# Substitutions in a nanobody directed at an AlpA family regulator

The surface that the nanobody covers combines helices, strands and loops, with basic side chains lying among nonpolar ones. It belongs to an AlpA family phage regulatory protein from Alphaproteobacteria.

Target sequence: MISEHVFNDGFVRLSSILGPDGPIPISRSSWWQGVRDGRFPAPLKIGPRTTVWRVSEVSALIDQLQDEIVPHNDQNSPPANSSELKEG

Starting nanobody (VHH): QVQLQESGGGSVQAGGSLRLSCVASGSTSSIYTMDWYRQAPGKQRELVAGILFNGSAGYGDFVKGRFTISRDNAKNTVYLQMDSLKPEDTAVYYCAATGENSDDDDYDYWGHGTQVTVSS

Computed backbone of the complex, before any changes:
């Protein structure tokens, strides 16, 4: 399989990232603050009015955010903590 | 809020150069893109160039090679260097910006324009 025509990367507009039911449902100002702070992918212009992000970079951010909400690395938290809610 | 003020317009002979400036004031950290448009009398407004806060720039097809957009973040200023000017470039040039309240394709802020006149 040499040339299966696979689009290895593409571009998305901000409305596809943040829009209703978008994968990262935060405010536009929070998004742009993250971009300015280097926490979110940098945009590029592919035309004078057309600002986009690479799909691969947005996907990587989604993966990173999913990892951050799973407490699989220590924050030096005690493990175990739903067992503290013994009667709920 | 943000105000945009263009300057640098004027009259020049064909083949000459001008540099336009757009200075943003107010809550400028909320501005993410700044674009230049132009409108000649009796014509539709057309997009000239745009630039992101990180310096990434794009140009309208008719302008490629003659104009250069650039940005000085310390001064909250965007420049349009216009070289090899032609009489067809005669227009009012406007600065527009997107910020916290706009979608990718909208502008929150517009300047009042600066006149560029190119005589043959």

All structures and changes in binding described here come from computation, not experiment. Residues are numbered sequentially along each chain, without an antibody numbering scheme. Every substitution is made in the binder, and each design is compared with the current lead. The first lead is the starting nanobody, which cannot be placed on the target with confidence.

## Design 1: N101G

N101G, in CDR3, is predicted to be neutral. Glycine removes an amide and allows more backbone freedom, but the binder has no reliable placement with either residue. The starting sequence remains the lead.

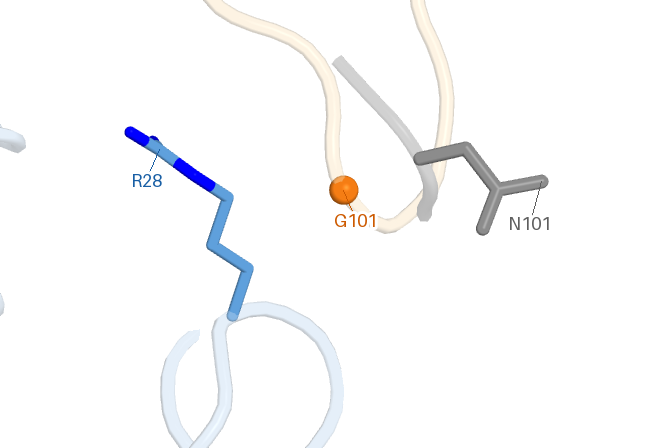
N101G near target R28, with the old side chain in gray, the new one in orange and target residues in blue. In every panel, a dashed line is a polar contact in that particular model; a bond that most other predictions lack is treated as absent in the text.

## Design 2: I31Q

I31Q is computed to be unfavorable and is discarded. A branched hydrocarbon in CDR1 gives way to a polar amide. Neither version docks convincingly, so contacts cannot explain the difference.

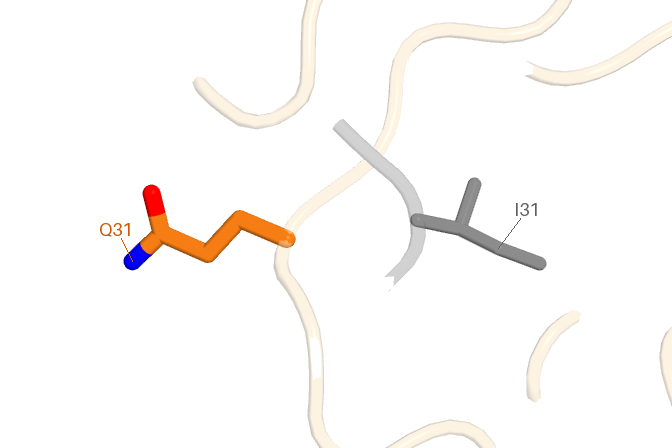
I31Q, with the old binder laid onto the new pose and no target residue near enough to be drawn.

## Design 3: L52I+S56W+D105Y

The predicted effect of L52I+S56W+D105Y is negative. The set reshapes a leucine and adds a bulky indole in CDR2, and trades an acid for an aromatic ring in CDR3. The binding mode stays undefined, no single substitution can be blamed, and none is kept.

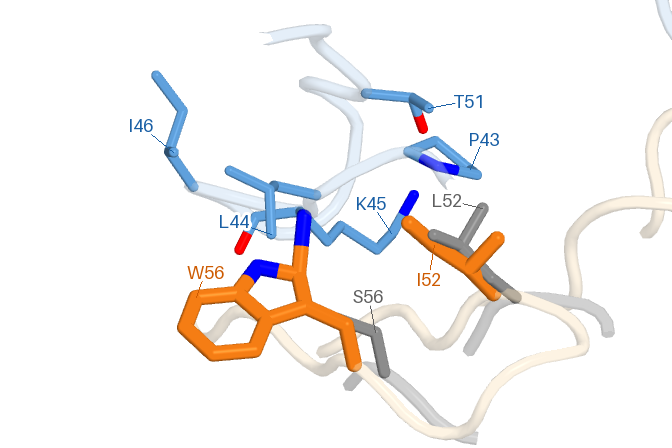
L52I and S56W with target P43, L44, K45, I46 and T51.

## Design 4: T33E

T33E, in CDR1, is predicted to improve binding. The nanobody now takes a defined position, with E33 lying against target K45 and forming a salt bridge to it. Glutamate offers both reach and a negative charge that threonine lacks, which probably anchors the loop on the lysine. This design becomes the current lead.

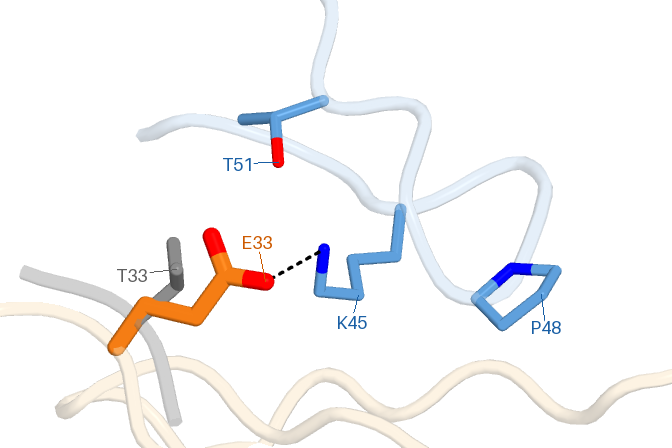
T33E with target K45, P48 and T51.

## Design 5: Y59V

Y59V leaves predicted binding essentially unchanged. In CDR2, Y59 only grazes target G47 and P48, and valine keeps a light touch on P48. Elsewhere, the backbone of binder I31 gains a hydrogen bond to target R36. The aromatic ring appears dispensable, but the lead retains it for now.

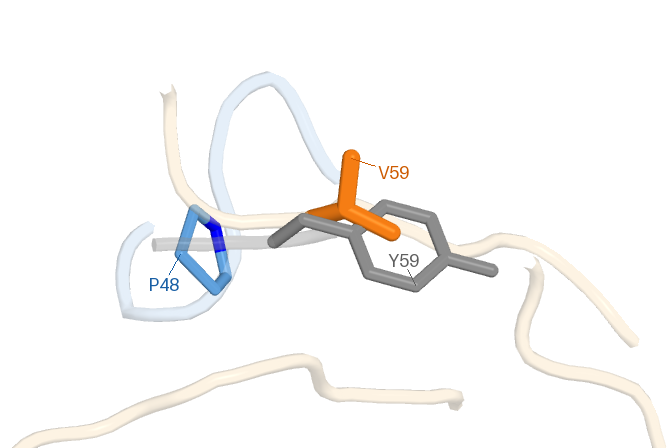
Y59V beside target P48.

## Design 6: E33K

E33K is predicted to be deleterious. The salt bridge to target K45 disappears, along with any dependable placement of the binder. Lysine is long, like glutamate, but would face K45 with a like charge, suggesting that length alone is not enough here. E33 stays.

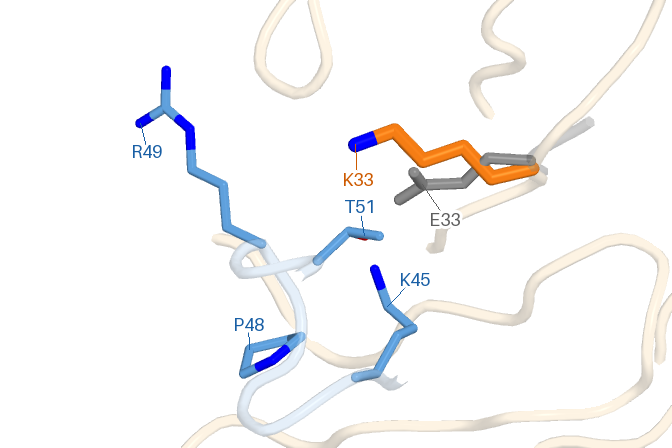
E33K with target K45, P48, R49 and T51.

## Design 7: Y32R

For Y32R, the computed effect is negligible. Both side chains at this CDR1 position rest against target W32, and binder E100 now also meets that tryptophan. Arginine's aliphatic stem and flat guanidinium group can lie along an indole, which may explain how it stands in for tyrosine. The lead is unchanged.

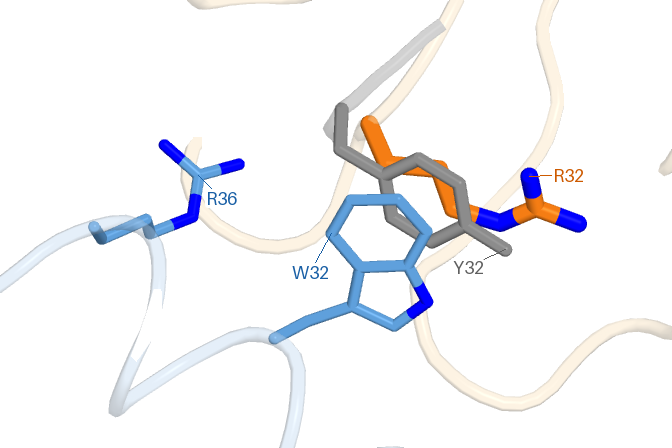
Y32R with target W32 and R36.

## Design 8: Y59D

Y59D underperforms the current lead in silico and is set aside. Like valine, aspartate makes only glancing contact with target P48, so the contacts do not account for their different outcomes. One possibility is that a carboxylate loses hydration beside the proline without finding a charged partner.

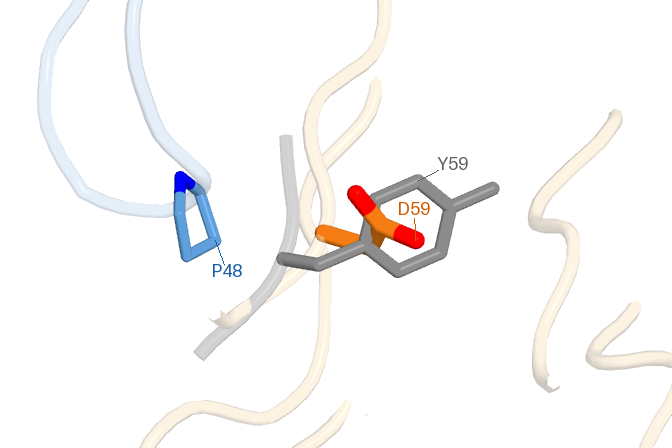
Y59D beside target P48.

## Design 9: Y32R+E33T+N101D

Y32R+E33T+N101D is predicted to impair binding. The binder is no longer reliably placed, and the contacts with target W32 and K45 go unresolved. Y32R is neutral alone, and N101 has no steady partner to lose, so removing the E33 salt bridge is the likeliest cause. The new aspartate in CDR3 may also contribute. The lead still carries only T33E.

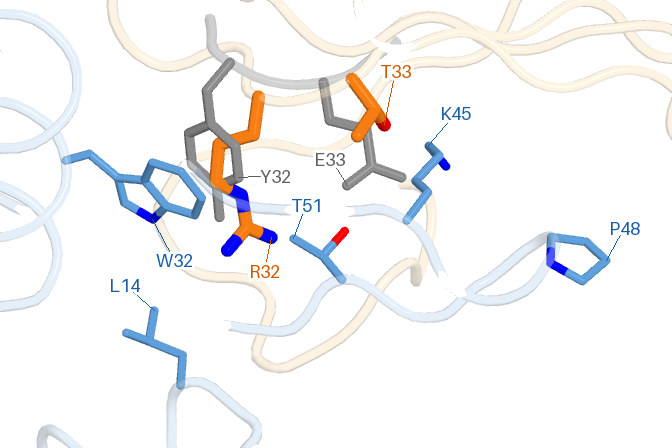
Y32R and E33T with target L14, W32, K45, P48 and T51.

## Design 10: Y32R+Y59V+N101G

Y32R+Y59V+N101G outperforms the current lead in silico and replaces it. R32 keeps the contact with target W32, although it comes close to the like-charged target R49. V59 brushes target P48, and G101 lightly meets target R28 and S29, whereas N101 has no consistent contact.

The rest of the interface adjusts. The backbone of binder I31 hydrogen-bonds to target R36, binder E100 shifts its packing from target S29 to W32, and binder L52 leaves target T51. Each substitution is neutral alone, although N101G is tested singly only in the starting sequence. The gain therefore belongs to the combination, perhaps because it lets the loops settle differently.

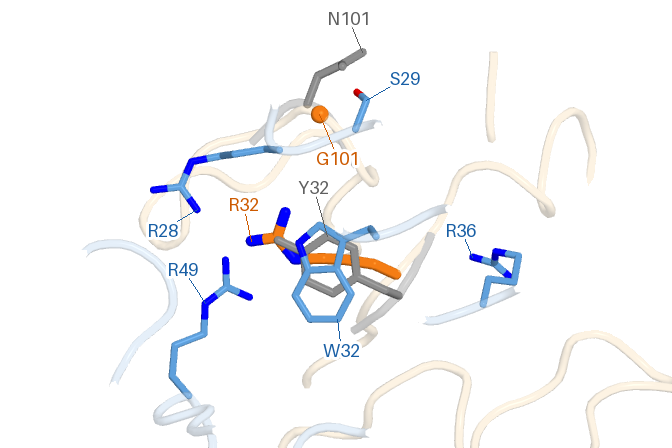
Y32R and N101G with target R28, S29, W32, R36 and R49.

## Design 11: L52Y+S56F+E100I

L52Y+S56F+E100I is computed to be strongly unfavorable. In the lead, L52 nestles against target P43 and K45, while S56 contacts target L44 and hydrogen-bonds to the backbone of K45. In CDR3, E100 lies on target W32 and forms a salt bridge with R36.

The variant has no well-defined pose and is rejected. Aromatic rings may crowd the target strand, and isoleucine cannot pair with arginine, but these effects cannot be separated.

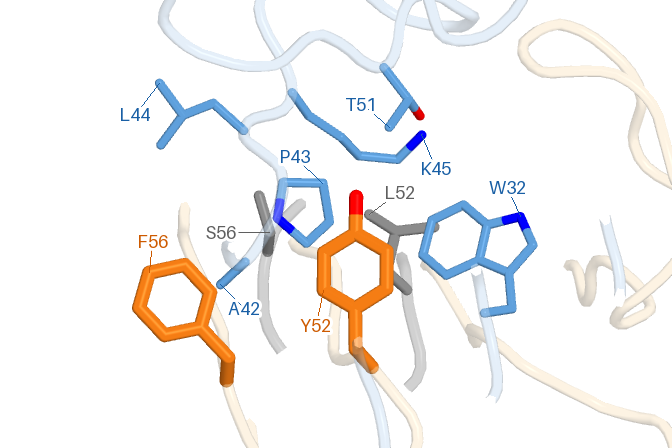
L52Y and S56F with target W32, A42, P43, L44, K45 and T51.

## Design 12: F53I

F53I is predicted to impair binding severely. F53, in CDR2, sits against W32, V35 and R36 of a target helix, and with isoleucine the binder loses its defined position. Both residues are hydrophobic, so the patch seems to need the broad, flat face of the ring. F53 is retained.

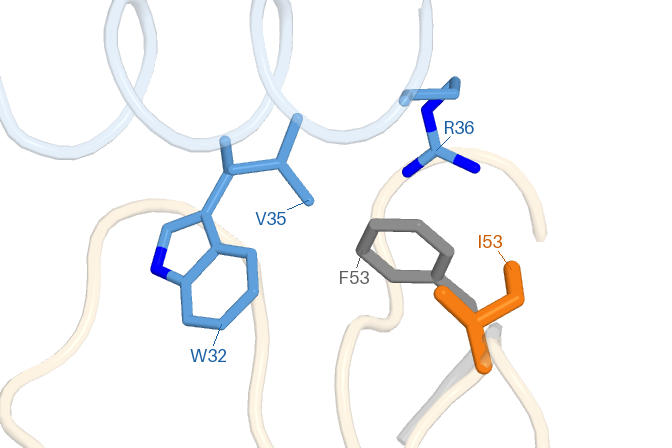
F53I with target W32, V35 and R36.

## Design 13: E33A+D35Q+F53L

The predicted effect of E33A+D35Q+F53L is strongly negative. In the lead, E33 forms salt bridges with target K45 and R49, and D35, also in CDR1, pairs with R49. The variant removes these charges together with the F53 ring and cannot be placed reliably. Any of these losses could matter, and the set is dropped.

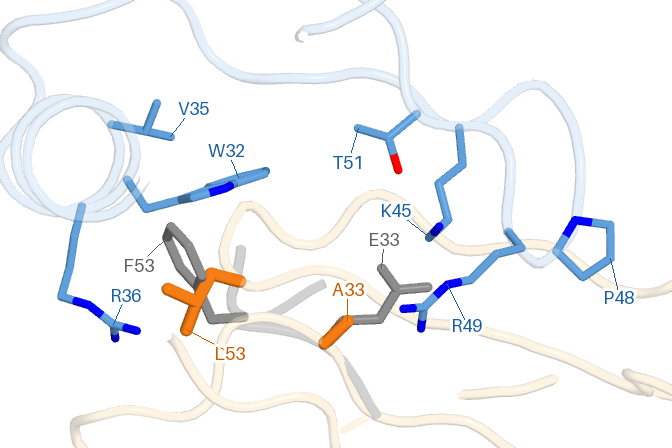
E33A and F53L, laid onto the earlier design's pose, with target W32, V35, R36, K45, P48, R49 and T51.

## Design 14: G50R+L52E+G101D

G50R+L52E+G101D falls far below the current lead in silico and is not carried forward. No credible pose remains. G50, in CDR2, skims target K45 and P48, where arginine would add bulk and positive charge. L52E puts a charge where leucine meets target P43 and K45, and G101D restricts the backbone near target R28 and S29. Their individual contributions are unknown.

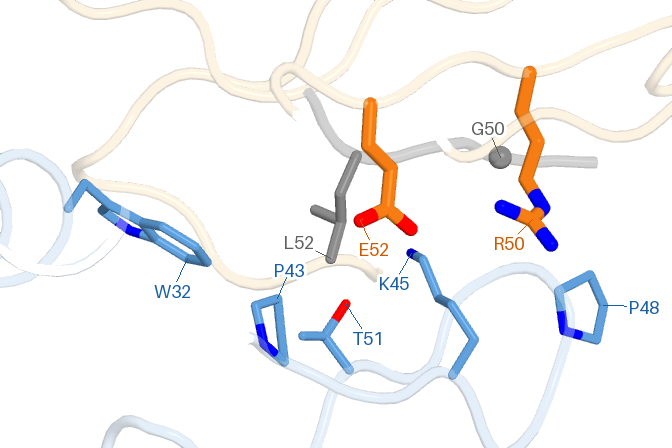
L52E and G50R with target W32, P43, K45, P48 and T51.

## Design 15: D106F

D106F, in CDR3, is predicted to be neutral. The backbone hydrogen bond from D106 to target R49 is lost, and phenylalanine finds no lasting partner. Meanwhile, binder D104 gains a salt bridge with target R13, which may offset the loss. The lead keeps D106.

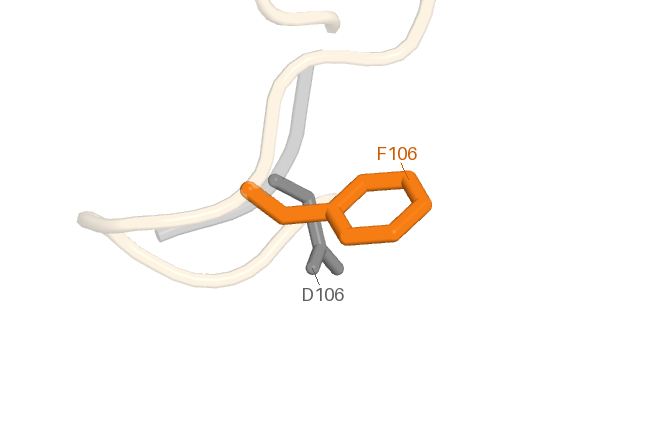
D106F, with no target residue near enough to be drawn.

## Design 16: E100D

E100D is predicted to be beneficial. Aspartate preserves both the contact with target W32 and the salt bridge with R36, while binder D104 gains a salt bridge with target R13. A side chain shorter by one methylene may hold CDR3 in a better position. The R13 pairing also appears in the neutral D106F design, so it may not explain the gain by itself. This design becomes the current lead.

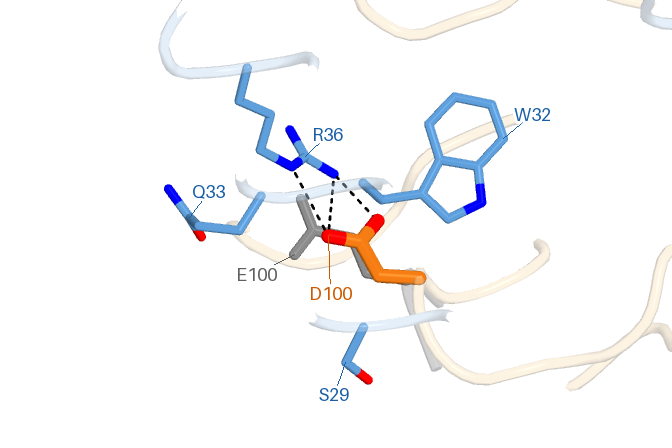
E100D with target S29, W32, Q33 and R36.

## Design 17: F53V

F53V is computed to be unfavorable. Valine loses the contacts with target W32 and V35 and only just reaches R36, while binder D100 picks up contact with target S29. An aliphatic side chain again appears unable to replace the ring, although the contacts do not explain why the penalty is milder than for isoleucine in the previous lead. F53 stays.

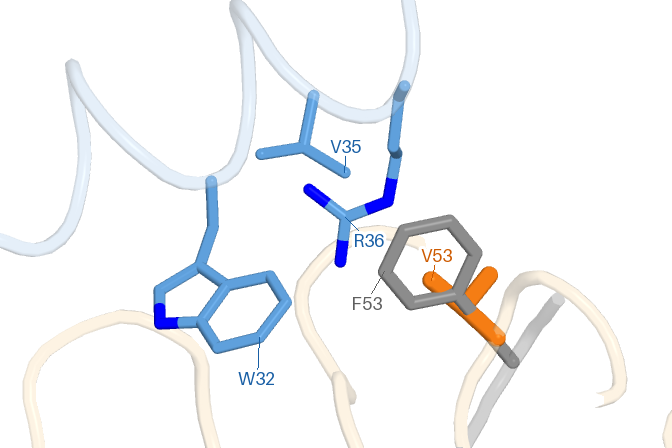
F53V with target W32, V35 and R36.

## The final design

The best design overall is design 16, which carries Y32R+T33E+Y59V+E100D+N101G. Its predicted binding is far better than that of the starting nanobody, and its modelled interface is moderately confident.

Final sequence: QVQLQESGGGSVQAGGSLRLSCVASGSTSSIREMDWYRQAPGKQRELVAGILFNGSAGVGDFVKGRFTISRDNAKNTVYLQMDSLKPEDTAVYYCAATGDGSDDDDYDYWGHGTQVTVSS

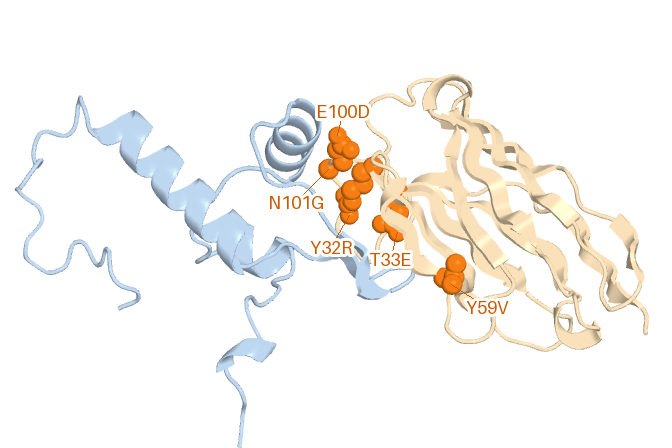
The whole final complex, with the target in pale blue, the binder in pale orange and side chains that differ from the start as orange spheres.

## What this target wants from a binder

The predictions favor acidic side chains placed opposite the target's basic ones. The clearest case is glutamate at binder position 33, which pairs with target K45 and R49. At binder position 100, facing target R36, aspartate is preferred to glutamate. Binder D35, D103 and D104 pair with target R49, R28 and R13, respectively, although none is tested alone.

The helical patch of target W32, V35 and R36 favors phenylalanine at binder position 53, with arginine or tyrosine at position 32 alongside the tryptophan. Binder L52 and S56 fit against the target from P43 to K45, and framework L47 covers target P48 and R49. Hydrogen bonds complete the modelled interface, from the backbone of binder S29 and I31 to target R36, and from binder T98 and the CDR3 backbone to target R49.

The predictions argue against lysine or threonine at binder position 33, aliphatic replacements for F53 and aspartate at position 59. Bulky or charged residues at positions 50, 52 and 56 also warrant caution, though that evidence comes only from combinations. Substitutions that are neutral alone may still be worth combining, as Y32R+Y59V+N101G shows in silico.